The binder, a nanobody, covers a largely helical surface on a winged helix-turn-helix transcriptional regulator from Actinomycetes. A tyrosine and several aliphatic side chains make up the nonpolar part of this surface, which is flanked by arginines and aspartates.

Target sequence: MTNVASEKVFEETAESCGLIRDVLALIGEKWSVIVLDQLRDGPLRFNELRRAAAPVTQRMLSGSLRGLERDGLITRTVYPTVPPKVEYELTEAGRALNSLVYGVAGWADRYLPTVTASRTSYQETR

Starting nanobody: QVQLQESGGGLVQAGGSLRLSCAASGSISSDDLMGWYRQAPGKQREFVAISTALGTDYAGSVKGRFTISRDNAKNTVYLQMNSLEPEDTAVYYCNVRRLFSRYWGQGTQVTVSA

Computed backbone of the complex, before any changes:
């Protein structure tokens, strides 16, 4: 009898590794990170985000918003007002991811002198 | 948009302890990074400790002797400094860090005498 639990754990591990790679790519996307950061303090409308993230273009901002919505990191809500009001807001997952990004910033602060010194030394020995 | 007020500095003998406090006000979130840096005369400002949502971290020279803690209800960060040494003498600065900006306090002097 094959170990069905081991096969299921292996498959779930492979899916999780794929998500890890996706998340690492996302944190490398300048405008996606900026959007997550701007939404920390509550919902914003498109033009509020565009002003806060200047000089982002409308096309780039729209692309980042669609990707974040697709991945469940933000929600887009349309209110039936005249004219219609559209707001973007972090989900629980989006807020959790933003906390990880801030962890990266903390790492950078801690190790900036080390990385700088290493880079200087590398150049000087070449 | 963020104002920081440090307190708790002073003169202490080697081996002693001090506790620094930094209260933040203005547009601040519990997700903002808060930390401590220090600057001795003639030296560059250097990292001491940071508190993030994922935990804390320390410069190697203070690890095991200094402890950072945070009270989010008061928007206040603390630095407990034990086993102080003369080389810890510096102006200590509170820092609030966002991904693309920083805010600094005015600093508080810590002097450790032999």
């Amino acid at each position: 009898m094959t170990n069905v639990a081991s096969e299921k754990v292996f498959e779930e591990t492979a899916e999780s590794c794929g998500l890890i790679r996706d998340v690492l790519a996302l944190i490398g996307e300048k405008w996606s990170v900026i959007v997550l950061d701007q939404l920390r303090d509550g919902p914003l409308r498109f033009n509020e985000l565009r002003r806060a993230a200047a000089p982002v273009t409308q096309r780039m901002l729209s692309g980042s918003l669609r990707g974040l919505e697709r991945d469940g990191l933000i929600t887009r809500t349309v209110y039936p007002t005249v004219p219609p009001k559209v707001e973007y807001e972090l989900t629980e997952a989006g807020r959790a991811l933003n906390s990880l990004v801030y962890g990266v910033a903390g790492w950078a602060d801690r190790y900036l002198p080390t990385v700088t010194a290493s880079r200087t030394s590398y150049q000087e020995t070449r | 948009q963020v104002q920081l007020q440090e307190s708790g500095g002073g003169l202490v003998q080697a081996g002693g302890s001090l506790r620094l406090s930094c209260a933040a006000s203005g547009s601040i979130s519990s997700d903002d990074l808060m930390g401590w840096y220090r600057q001795a005369p003639g030296k560059q400002r250097e990292f001491v400790a940071i508190s993030t949502a994922l935990g804390t971290d320390y410069a190697g020279s203070v690890k095991g002797r200094f402890t950072i803690s945070r009270d989010n209800a008061k928007n206040t960060v603390y630095l407990q400094m034990n086993s102080l040494e003369p080389e810890d003498t510096a102006v200590y600065y509170c820092n609030v860090r966002r991904l693309f900006s920083r805010y600094w306090g005015q600093g508080t002097q810590v002097t450790v005498s032999a």

Residues are numbered sequentially along each chain, not by an antibody scheme. Every structure here, like every gain, loss or lack of change in binding, is a computational estimate rather than a measurement. Each trial mutates the working design, the best so far, and is compared with it.

## Trial 1: R98K

In the binder's CDR3 loop, R98 rests against target Y102, close to the like charge of target R40. With lysine, predicted binding is essentially unchanged. The Y102 contact and a few others disappear while the positive charge remains, so any repulsion probably persists. The mutation is not kept.

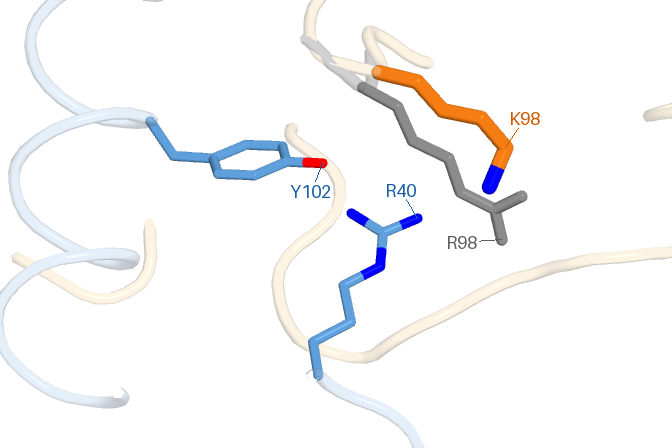
R98K beside target R40 and Y102, with the old side chain gray, the new one orange and target residues blue. These views use one predicted model apiece and draw its polar contacts as dashes; the text goes by what most predictions agree on, which may be fewer bonds.

## Trial 2: L33N

L33 in CDR1 lies against target Y102 and A105. The asparagine variant is predicted to bind worse, and leucine stays. N33 still touches Y102 and hydrogen-bonds to its backbone, but leaves A105, and binder D32 loses its salt bridge to target R40. Those losses may outweigh the gains in this setting.

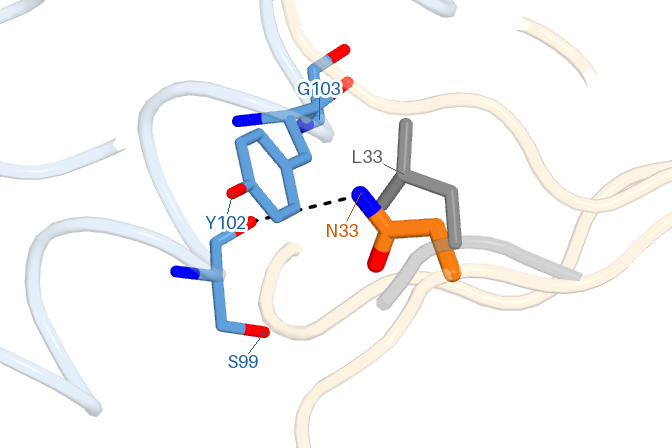
L33N near target S99, Y102 and G103, with the old binder laid onto the new pose.

## Trial 3: D31N

D31 in CDR1 forms a salt bridge with target R95. Swapping its carboxylate for an amide leaves predicted binding about the same. N31 hydrogen-bonds to target S99 and touches Y102, plausibly offsetting the lost bridge. The working design retains D31.

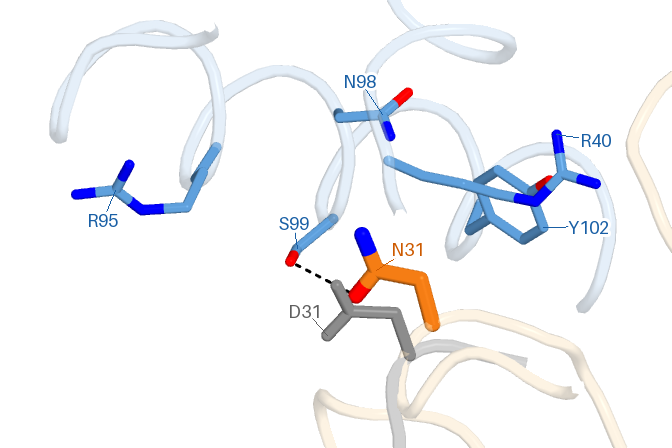
D31N among target R40, R95, N98, S99 and Y102.

## Trial 4: Y58F/R97F

Y58 in CDR2 makes a backbone hydrogen bond with target R110, while R97 in CDR3 lies against target D109 and pairs with its charge. With two phenylalanines, predicted binding is far weaker, and both are discarded. The modelled complex is too uncertain to show new contacts. Losing the salt bridge is a plausible cause, but the mutations are not tested separately.

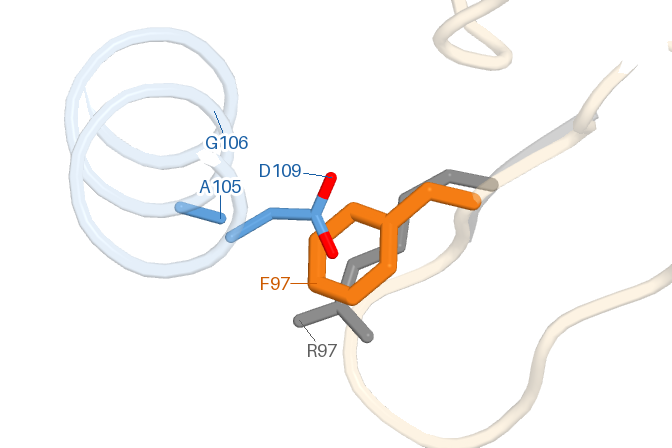
R97F near target A105, G106 and D109.

## Trial 5: R102Q

Binder R102, in CDR3, supplies a second salt bridge to target D109. Glutamine greatly reduces predicted binding and is not kept. No reliable arrangement of the complex emerges, so blaming the missing charge is only a guess.

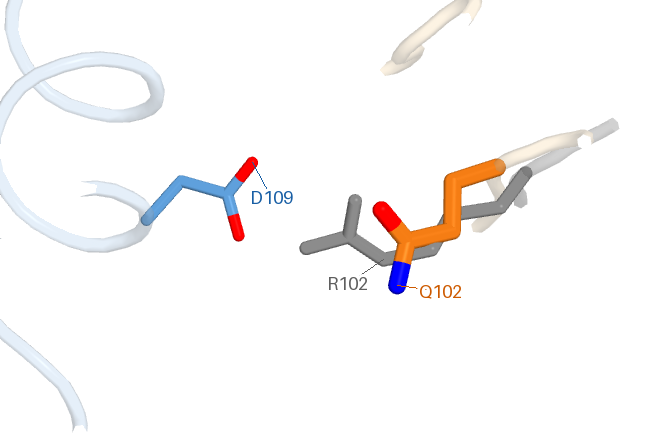
R102Q beside target D109.

## Trial 6: D31L/R98K

Binder D31 pairs with target R95, and binder R98 touches target Y102 near R40. The double mutant is predicted to bind better and becomes the working design.

L31 gives up the salt bridge and settles against target R40, N98 and Y102, while K98 stays near R40. Binder L54 gains target S99, although some contacts with target D109 and R110 go. Since R98K alone is neutral, leucine is the likelier contributor, perhaps because it suits an aromatic ring and the hydrocarbon stem of an arginine.

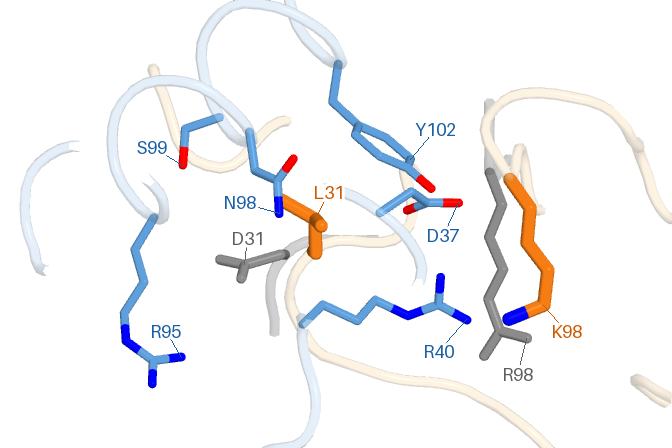
D31L/R98K with target D37, R40, R95, N98, S99 and Y102.

## Trial 7: R102Q

Binder R102 still bridges to target D109 in the new working design. This time, predicted binding is roughly unchanged by glutamine, which only grazes D109. The contacts do not explain the contrast with trial 5, though the remodelled interface may depend less on this bridge. R102 stays.

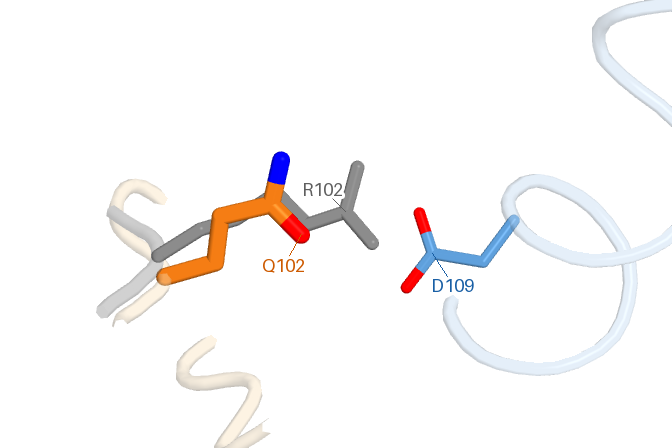
R102Q and target D109.

## Trial 8: A59D/R97I

A59 in CDR2 brushes target R110, and binder R97 pairs with target D109. Predicted binding is sharply reduced by these mutations, and neither is kept. D59 hardly reaches R110, while I97 touches D109 without balancing its charge. The lost bridge is the likelier cause, despite a regained hydrogen bond from binder Y37 to D109, but the two effects cannot be separated.

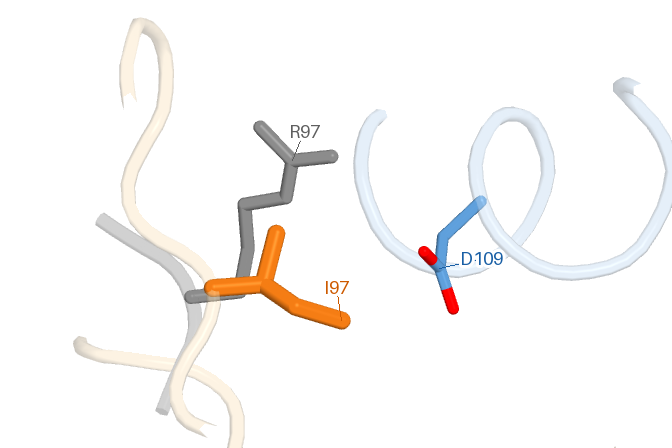
R97I beside target D109.

## Trial 9: Y58D

Binder Y58 meets target R110 through a backbone hydrogen bond. Aspartate improves predicted binding and joins the working design.

That bond persists, and the new contacts arise elsewhere: binder S29 hydrogen-bonds to target R40, and binder F47 and D57 touch target D109 and R110, respectively. D58 forms no salt bridge, so the benefit may come from a small shift in how the nanobody sits, or from longer-range attraction to R110.

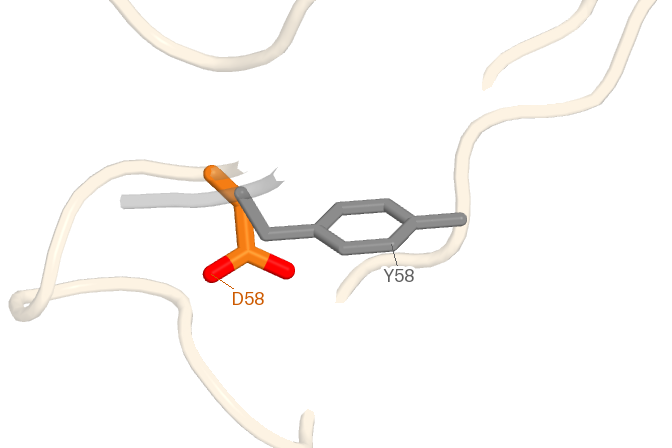
Y58D, with no target residue close enough to be drawn.

## Trial 10: A53S

A53 in CDR2 is only just in contact with target S99. Serine makes no appreciable difference to predicted binding and is not adopted. Its hydroxyl does hydrogen-bond to S99, but such a bond may merely replace one with water.

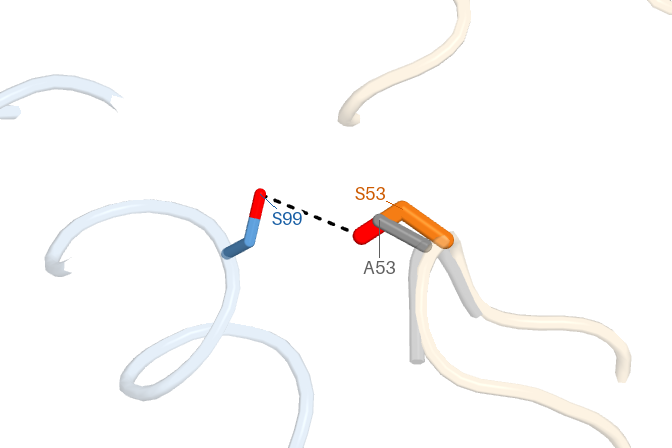
A53S beside target S99.

## Trial 11: L33N

Binder L33 still lies against target Y102 and A105. With asparagine, predicted binding is now stronger, and the mutation is carried forward.

As in trial 2, N33 touches Y102 and hydrogen-bonds to its backbone. Here, however, the salt bridge from binder D32 to target R40 survives. The three mutations adopted in between may let the loop make the new bond without sacrificing the old one, a reason to retest substitutions as a design changes.

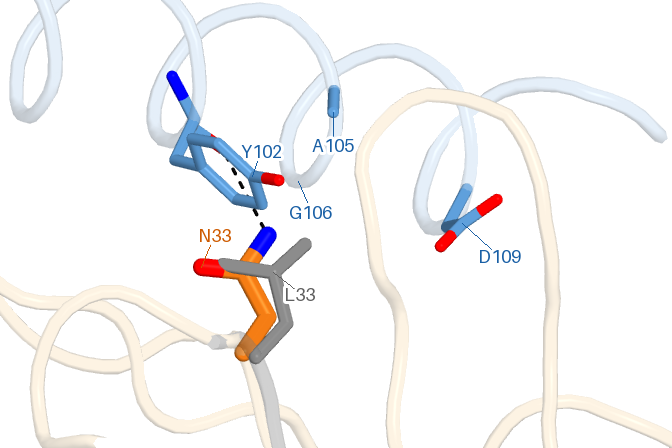
L33N with target Y102, A105, G106 and D109.

## Trial 12: L31E/A59D

Binder L31 sits against target R40, N98 and Y102, while binder A59 skims target R110. The variant with both acids is predicted to bind worse and is set aside. Each gains a salt bridge, E31 with target R95 and D59 with R110. However, E31 leaves N98 and Y102, and binder S29 and F47 lose contacts. The new charge pairs apparently fail to repay these losses.

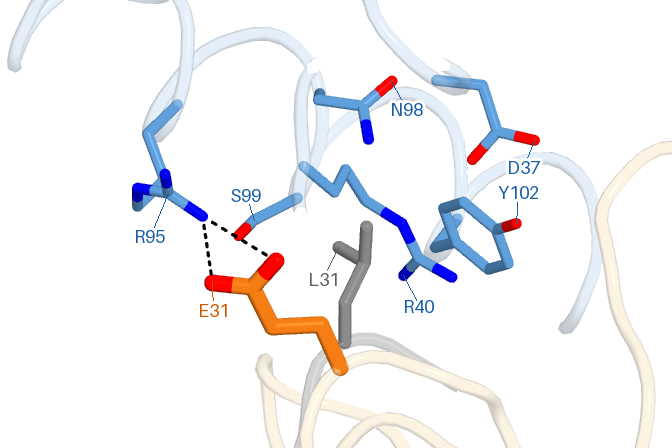
L31E among target D37, R40, R95, N98, S99 and Y102.

## Trial 13: S29N

S29 in CDR1 hydrogen-bonds to target R40. Predicted binding holds about level with asparagine, so serine remains. N29 bonds to both R40 and target D41, but the extra bond may only cover the cost of stripping water from polar groups.

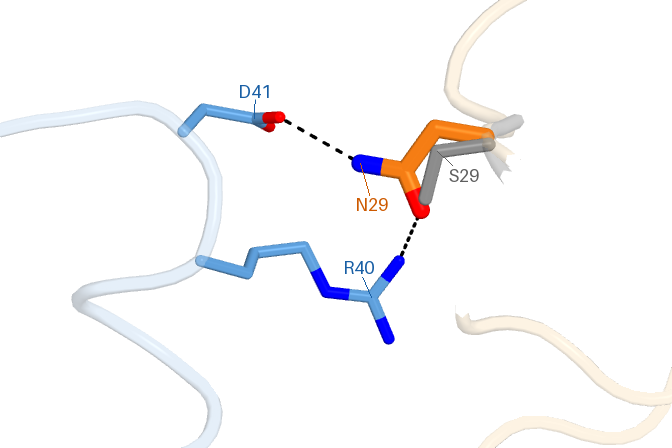
S29N beside target R40 and D41.

## Trial 14: R97H

Binder R97 forms a salt bridge with target D109. Histidine weakens predicted binding and is not kept. H97 offers D109 a hydrogen bond instead, and binder I50 and A53 gain contacts. Because histidine is mostly uncharged at neutral pH, this single mutation suggests that positive charge matters here, consistent with trials 4 and 8.

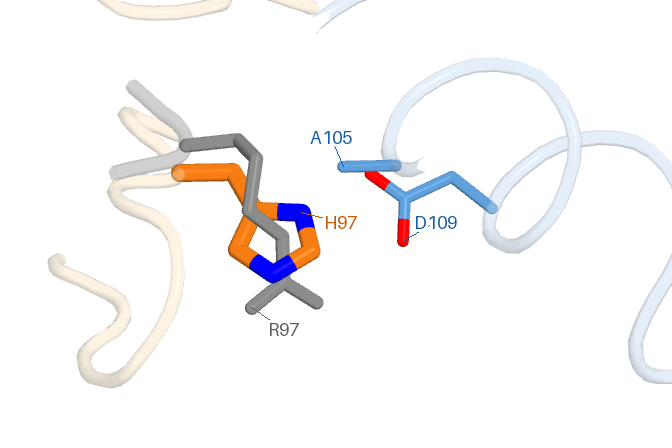
R97H near target A105 and D109.

## Trial 15: L31I/L99M

Binder L31 contacts target R40, N98 and Y102. L99 in CDR3 nestles among target V33, D37, V101 and Y102, with a backbone hydrogen bond to the last. Predicted binding is much weaker after the double change, so both leucines stay.

I31 keeps its partners and adds target S99. M99 gains target A105 but leaves V33 and D37, and binder S29 and F47 also lose contacts. Both replacements are hydrophobic, which points to shape as the problem, though neither can be singled out.

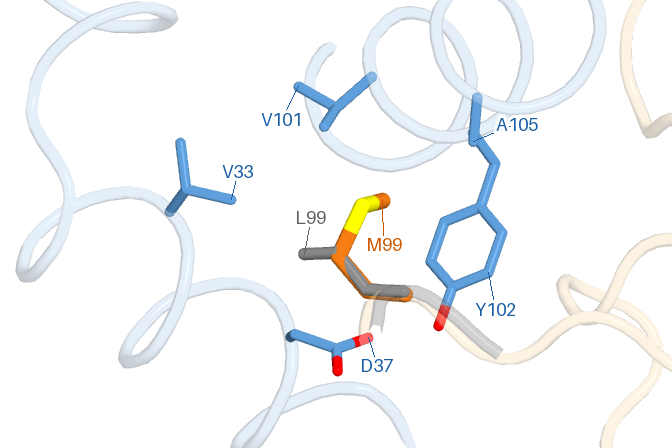
L99M with target V33, D37, V101, Y102 and A105.

## Trial 16: N33M

Binder N33 touches target Y102 and hydrogen-bonds to its backbone. The methionine variant is predicted to bind far worse and is dropped. M33 spreads over target Y102, A105 and G106 but loses the hydrogen bond. That loss, perhaps with crowding by a longer side chain, may explain why broader contact does not help.

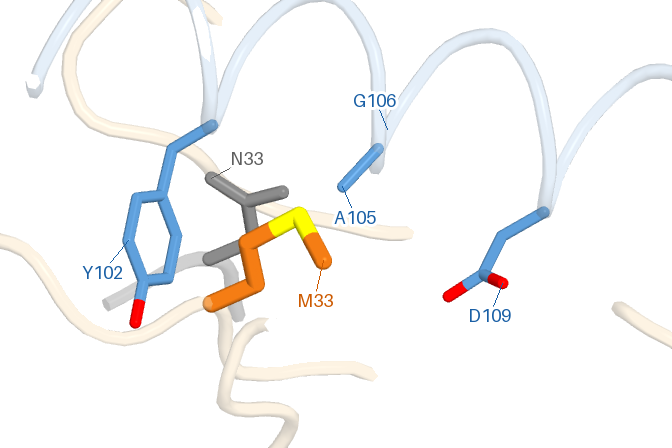
N33M with target Y102, A105, G106 and D109.

## Trial 17: L54T

L54 in CDR2 leans on target S99 and L100. Predicted binding is much the same with threonine, which reaches both residues too. This contact seems not to need leucine's full bulk, but the working design keeps L54.

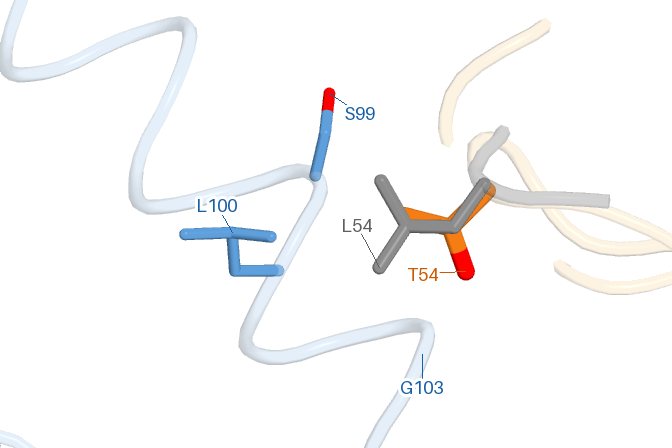
L54T near target S99, L100 and G103.

## Trial 18: L31D

Binder L31 lies against target R40, N98 and Y102. Restoring the original aspartate reduces predicted binding, so leucine stays. D31 makes only glancing contact with target R40, S99 and Y102 and does not recover its bridge to R95, while binder L54 loses target S99. This reversal isolates position 31 and supports the idea that nonpolar packing drives the gain in trial 6.

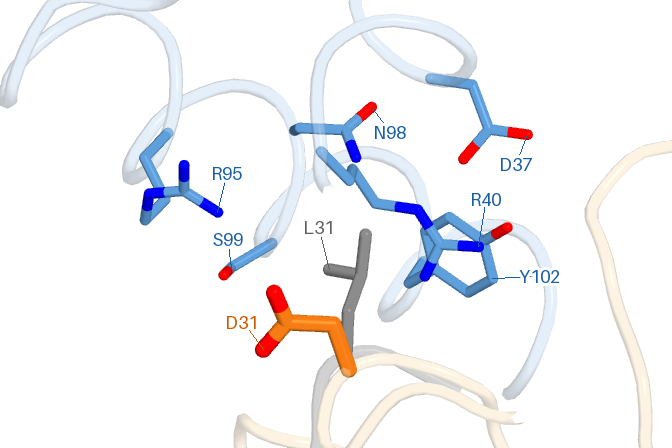
L31D among target D37, R40, R95, N98, S99 and Y102.

## What the target wants from a binder

The best design overall comes from trial 11. It carries D31L/L33N/Y58D/R98K and is predicted to bind far better than the starting nanobody, with a confidently modelled interface.

Final sequence: QVQLQESGGGLVQAGGSLRLSCAASGSISSLDNMGWYRQAPGKQREFVAISTALGTDDAGSVKGRFTISRDNAKNTVYLQMNSLEPEDTAVYYCNVRKLFSRYWGQGTQVTVSA

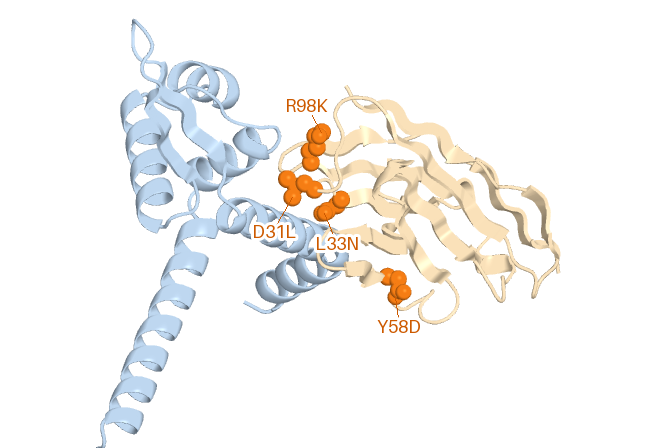
The final complex, with the target pale blue, the binder pale orange and side chains that differ from the start as orange spheres.

The predictions favor a binder that gathers around target Y102. That means leucine rather than an acid at binder position 31 and, once the other adopted mutations are present, asparagine at 33 to reach the target's backbone. Binder L99 and F100 extend the nonpolar contact to target V33 and I34.

The charged flanks call for polar partners. Target D109 favors arginine at binder position 97, while the value of binder R102 depends on the surrounding sequence. Target R40 is met by binder S29 and D32. Near target R110, aspartate is preferred to tyrosine at binder position 58, although its contact is a backbone bond. Binder positions 29, 53, 54 and 98 tolerate the substitutions tried.

The predictions argue against removing the charge at binder position 97, placing methionine at 33, or reshaping the leucines at 31 and 99 together. They also give little reward for an added salt bridge or hydrogen bond that comes at the expense of existing contacts.